The target is ribosomal RNA small subunit methyltransferase G from Bacillota.

Target sequence: MNNVDMLRNGFKELDIDINEEKLSRLLEFKDILLEWNEKINLTSITDEEEIFIKHFMDSATCLSTGLIKSGDKIIDIGTGAGFPGLVLKILKEDVNMTLLDSLNKRIIYLKEATDKLALDKVELIHGRAEEYGAKKGYREEFDIAVSRAVAPLNVLLEYCMPFVKLGGYFICQKGPSYQEELQDGRKAMEILGGELDKVEEHLLPFSDIRHYIIIIKKVRNTPTKYPRKPGKPSSNPLK

Starting design, a 72-residue minibinder: MRKKLPLKELYKLPEFQKIYKKYKKEFEKLYTWFGYRRFHDELEKEAKKINPNYTDDEVDELQEYFMEKMNF

Nothing here was measured; the structures and the effects on binding are all computational predictions.

## Mutant 1: Y36V

The first swap puts valine in place of Y36, which lies in the binder's third helix and rests against the target's V150, A151 and P152. This mutant is predicted to bind more weakly than the incumbent, here the starting design. It has no dependable placement on the target, so there are no new contacts to inspect. Valine is probably too short to cover the nonpolar stretch under the tyrosine ring.

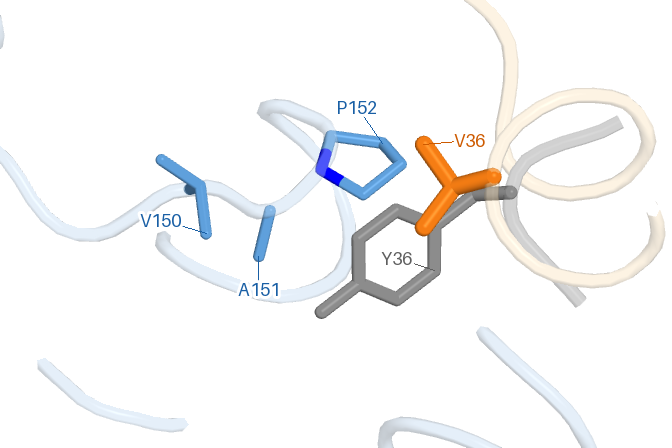
Y36V beside target V150, A151 and P152, with the old side chain in gray, the new one in orange and target residues in blue. Dashes in these pictures mark polar contacts in a single prediction; some don't hold up in repeat predictions, and the text doesn't count them.

## Mutant 2: Y36D

Aspartate now replaces the same tyrosine over target V150, A151 and P152. Under Y36D, the interface is expected to become weaker. The bound position is again uncertain, but a short, charged side chain would plausibly lose the ring's packing and be costly to bury here.

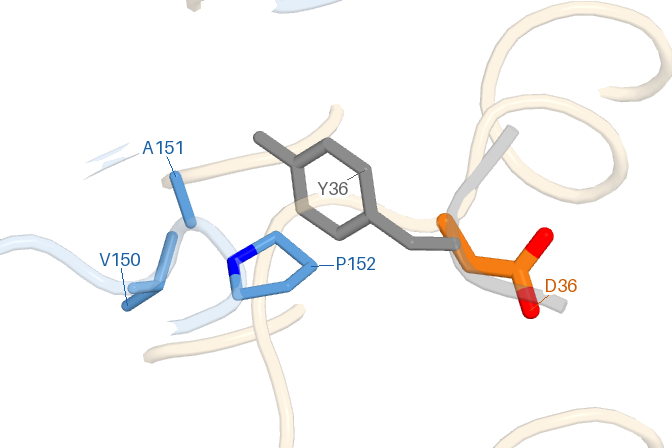
Y36D, laid onto the incumbent's pose, near target V150, A151 and P152.

## Mutant 3: L7Q and Y31Q

Two binder residues become glutamine. L7, in the first helix, only grazes target N41, while Y31, in a loop, hydrogen-bonds to the target's V150 backbone and leans on P152 and E181. The prediction for the pair is worse binding. No reliable complex emerges. I suspect the loss of the better-connected tyrosine, though the two effects cannot be separated.

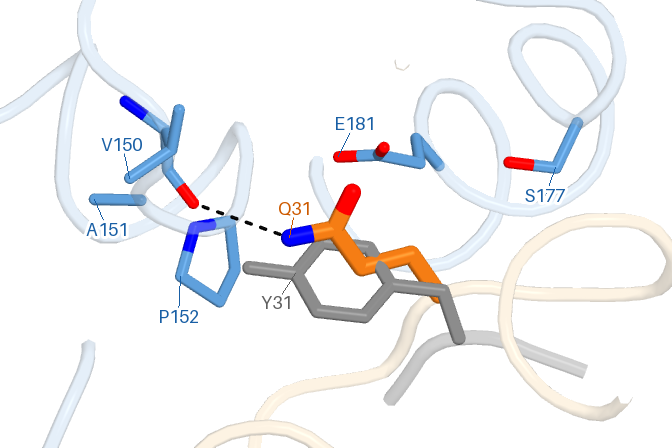
Y31Q among target V150, A151, P152, S177 and E181.

## Mutant 4: L30K and M67R

This mutant puts positive charges at the binder's L30, a loop residue touching target E180, and M67, which sits in the fourth helix against target V150. The L30K/M67R form is predicted to perform worse than the incumbent. Its docking is unresolved. Lysine near a glutamate looks reasonable, so arginine beside the nonpolar valine may be the trouble, but neither swap is tested alone.

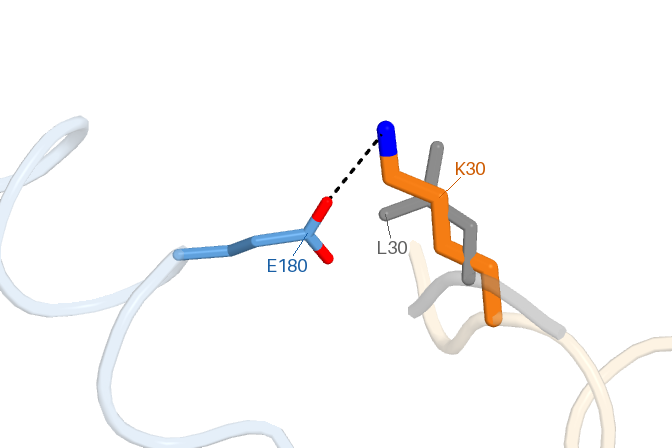
L30K next to target E180.

## Mutant 5: E61W and F72M

In the binder's fourth helix, E61 lies against target L103 and forms a salt bridge with K105; the binder's last residue, F72, just brushes target V150. Changing them to tryptophan and methionine, respectively, is predicted to be detrimental to binding. Without a trustworthy pose I cannot place either side chain, although tryptophan cannot replace the charge pairing, which may be part of the cost.

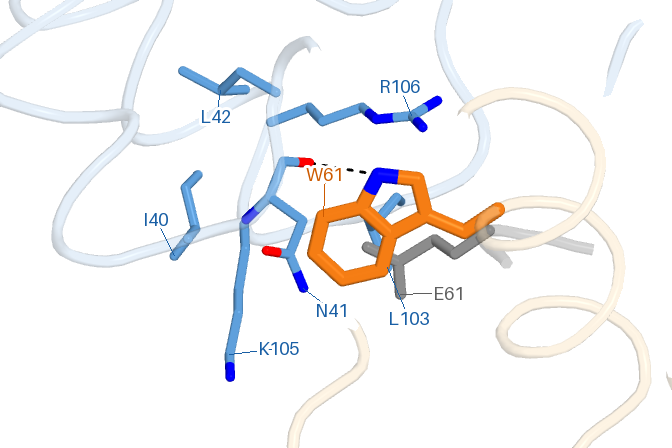
E61W with nearby target residues, including N41, L103, K105 and R106.

## Mutant 6: W33S

Serine replaces W33 in the binder's third helix, where the tryptophan contacts target P152 and P237 and hydrogen-bonds to the backbone of S234. Computed binding is weaker than the incumbent's, and the mutant finds no well-defined position. An indole offers a broad face for proline rings as well as a hydrogen-bond donor, and serine presumably lacks the reach to do either job.

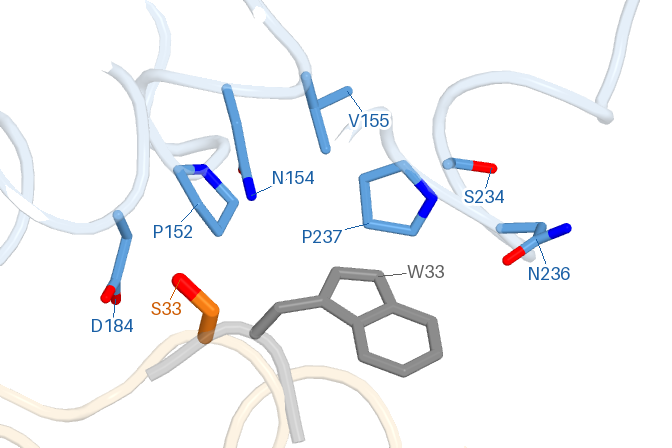
W33S, superimposed on the incumbent's pose, with target residues including P152, S234 and P237.

## Mutant 7: Y36R and E61K

Here the binder trades Y36, its cover for target V150 through P152, for arginine, and E61, its partner for target K105, for lysine. With both swaps, the modelled interface becomes weaker. The geometry is too uncertain to read, but either could be responsible: one brings charge to a nonpolar patch, and the other would set lysine against lysine.

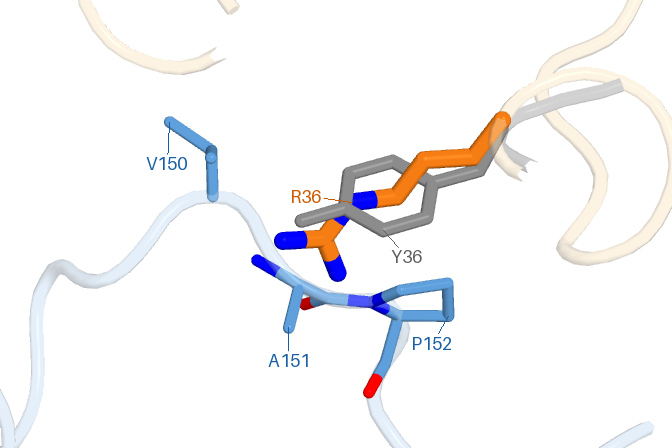
Y36R, placed on the incumbent's pose, beside target V150, A151 and P152.

## Mutant 8: W33Q and Y65T

Two binder rings give way to smaller polar groups: W33, which meets target P152, P237 and S234, and Y65, which lies along target T43 and S44 from the fourth helix. The computed verdict is worse, with no convincing bound arrangement. Lost aromatic surface would fit the W33S result, though the share due to Y65T is unknown.

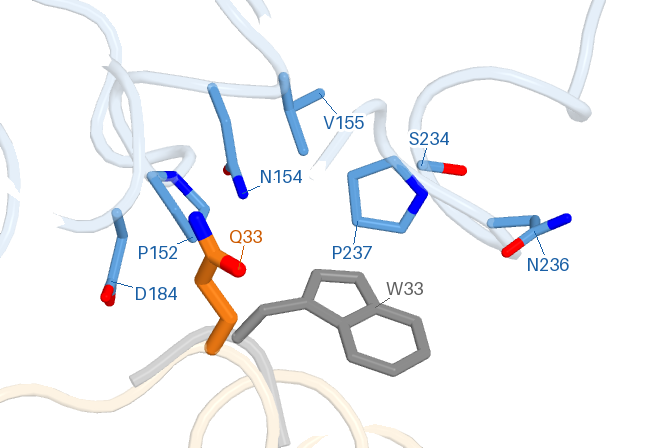
W33Q, overlaid on the incumbent's pose, with target residues including P152, S234 and P237.

## Mutant 9: Y31G

Glycine removes the side chain of the binder's Y31, which packs against target P152 and E181 and bonds to the V150 backbone. Against the target, this form is expected to do worse than the incumbent, still the starting design. It cannot be placed with confidence. Lost contacts and a more flexible loop are both plausible causes.

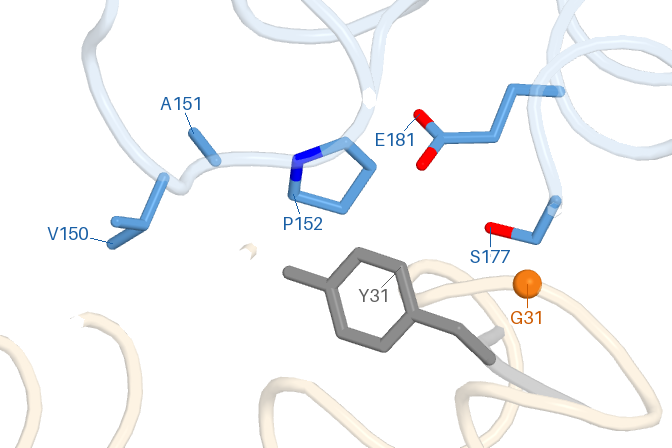
Y31G near target V150, A151, P152, S177 and E181.

## Mutant 10: N71Y

At the end of the binder's fourth helix, N71 makes only glancing contact with target K54 and H211. Swapping it for tyrosine is predicted to be highly beneficial, and this mutant becomes the incumbent.

Y71 settles against target R148, K174, G175 and H211, and hydrogen-bonds to H211 through both side chain and backbone. Its neighbour F72 now engages target K54, D58 and I209. Some contacts go: binder L30 leaves target E180, binder Y31 loses its bond to target V150, and binder W33 comes off target P152. The likely explanation is that tyrosine fills a site asparagine could hardly reach, anchoring the helix end well enough to outweigh those losses.

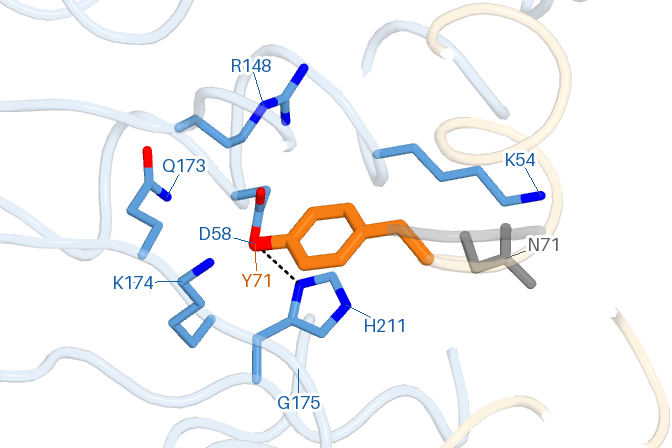
N71Y amid target K54, D58, R148, Q173, K174, G175 and H211.

## Mutant 11: E61S and E64Q

With Y71 in place, these swaps neutralize two glutamates on the binder's fourth helix. E61 pairs with target K105 and touches L103, and E64 pairs with target R106. Predicted binding is far weaker than the incumbent's.

Binder S61 hydrogen-bonds to target R106 and binder Q64 rests on target V150, but both salt bridges are gone. Packing gained elsewhere, including binder Y65 on target T43, does not make up the difference. I infer that this basic patch favors negative charge opposite it, without knowing how the penalty divides between the swaps.

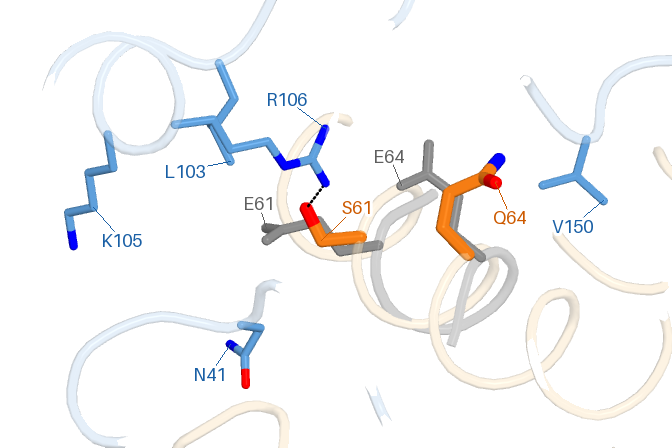
E61S and E64Q with target N41, L103, K105, R106 and V150.

## Mutant 12: Y31H

Histidine replaces the binder's Y31, which in this incumbent sits against target S177 and E181. Under Y31H, the interface is predicted to be neither stronger nor weaker to any clear degree, so tyrosine stays.

H31 keeps both neighbours and adds a hydrogen bond to target E181. Meanwhile binder Y71 gains a bond to target D58 and loses touch with G175. A smaller polar ring seems adequate here, and the extra bonds may do little more than replace bonds to water.

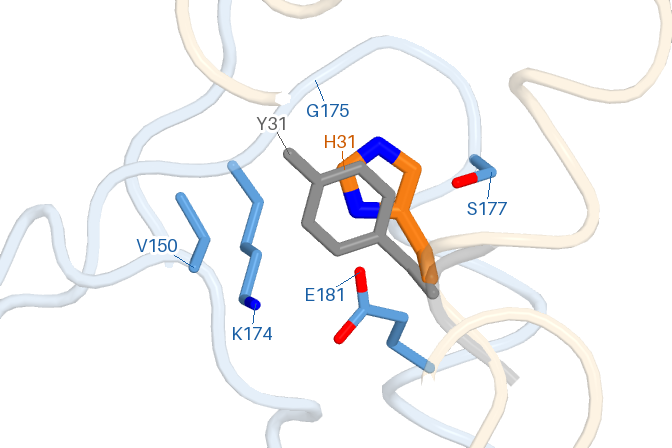
Y31H with target V150, K174, G175, S177 and E181.

## Mutant 13: E61Y

This time the binder's E61 changes alone, putting tyrosine where glutamate contacts target L103 and bridges to K105. The prediction comes out worse, and E61 is kept.

The ring spreads over target N41, L103 and R106, and binder L7 also closes on N41, yet the salt bridge is lost. Charge pairing appears to be worth more here than added packing, in keeping with every other mutant that replaces E61.

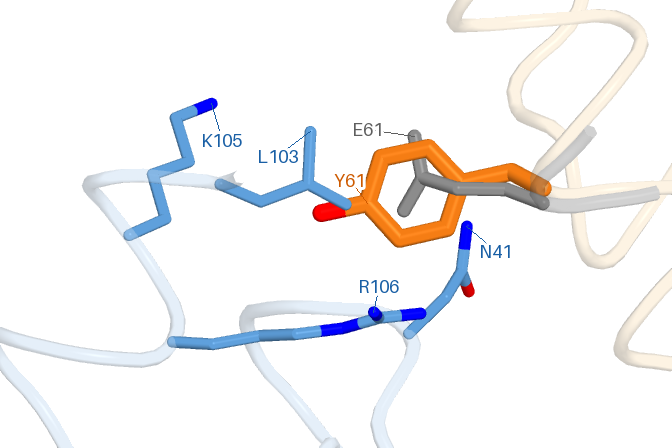
E61Y beside target N41, L103, K105 and R106.

## Mutant 14: L7P and Y36W

Proline replaces the binder's L7, which scarcely reaches target N41, and tryptophan replaces its Y36, over target V150, A151 and P152. This form is predicted to perform better than the incumbent, and both swaps are carried forward alongside N71Y.

P7 rests on target N41, while W36 keeps target A151 and P152 and exchanges V150 for S234. The contacts that binder L30, Y31 and W33 gave up with N71Y return, although binder F72 slips off target D58 and I209. A larger ring may suit a site where valine and aspartate fared poorly, but proline could also contribute, so the credit belongs to the pair.

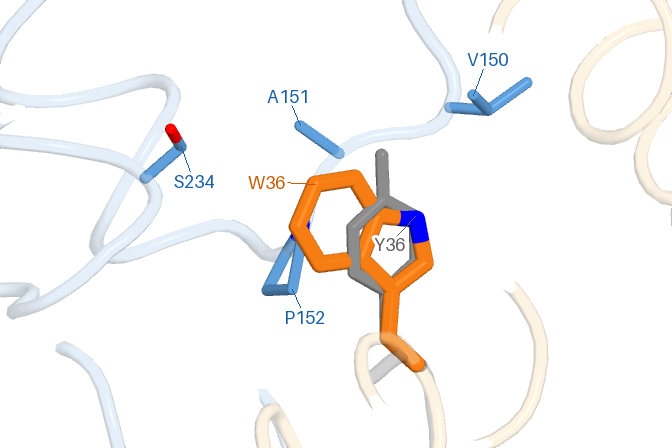
Y36W against target V150, A151, P152 and S234.

## Mutant 15: Y65R and F72L

The binder's Y65, now resting on target S44, becomes arginine, and its F72, against target K54 and H211, becomes leucine. Relative to the incumbent, the combination is expected to harm binding, and neither swap is kept.

R65 holds on to target S44 and hydrogen-bonds to N41, while L72 touches target I45 and K54 but not H211. Elsewhere, binder K8 and Y71 gain contacts, and binder P7 and K69 lose theirs with target N41 and S44, respectively. These mixed changes do not clearly explain the result.

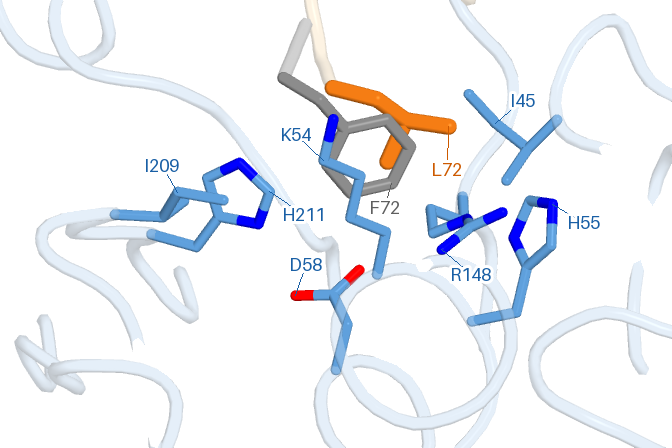
F72L with surrounding target residues, including I45, K54, I209 and H211.

## Mutant 16: L30R

Arginine replaces L30 in the binder's loop, where leucine lies against target E180. This mutant is predicted to bind more strongly than the incumbent and takes its place.

R30 forms a salt bridge with target D184, while binder W33 and Y71 lose their packing on target P152 and G175, respectively. A long, positive side chain probably suits this acidic helix better than leucine does. The earlier lysine at this position is no contradiction, since it came with M67R and in a different background.

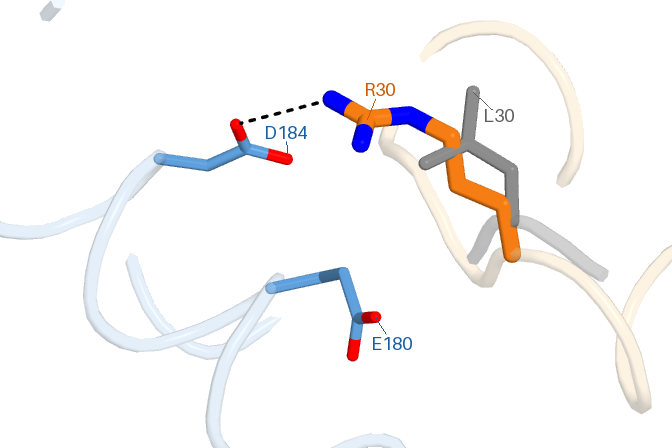
L30R near target E180 and D184.

## The resulting design and what the target favors

The best design overall carries L7P, L30R, Y36W and N71Y. It is predicted to bind far better than the start, with a confidently modelled interface.

Final sequence: MRKKLPPKELYKLPEFQKIYKKYKKEFEKRYTWFGWRRFHDELEKEAKKINPNYTDDEVDELQEYFMEKMYF

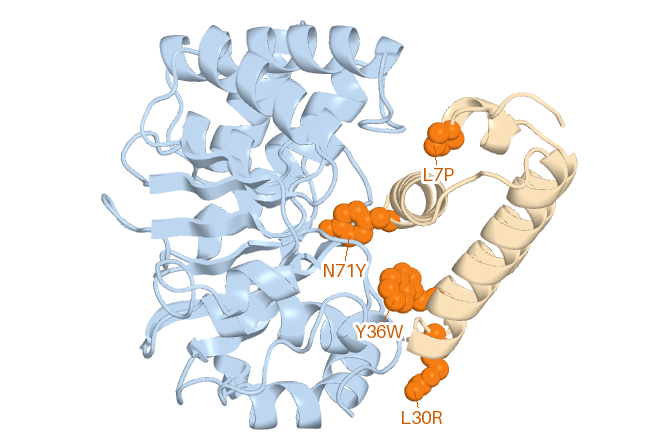
The whole final complex, with the target in pale blue, the binder in pale orange and the side chains that differ from the start as orange spheres.

The predictions favor a binder that combines aromatic anchors with matched charges. The clearest gain comes from tyrosine at binder position 71, packing among target R148, K174 and H211 and hydrogen-bonding to D58 and H211. Around the target's A151, P152, S234 and P237, they favor large rings at binder positions 33 and 36, with the gain from W36 seen only together with P7. At binder position 31, tyrosine and histidine do about equally well where compared.

For charge, they favor binder glutamates at 61 and 64 facing target K105 and R106, and a binder arginine at 30 facing target D184. Binder Y65, M67 and F72 are reasonable to retain, though each was changed only in a pair. Binder E68 hydrogen-bonds to target T43 and S44 but was never varied.

The changes to avoid are small or charged replacements for the binder's rings at 31, 33 and 36, and giving up its fourth-helix salt bridges, even in exchange for more packing.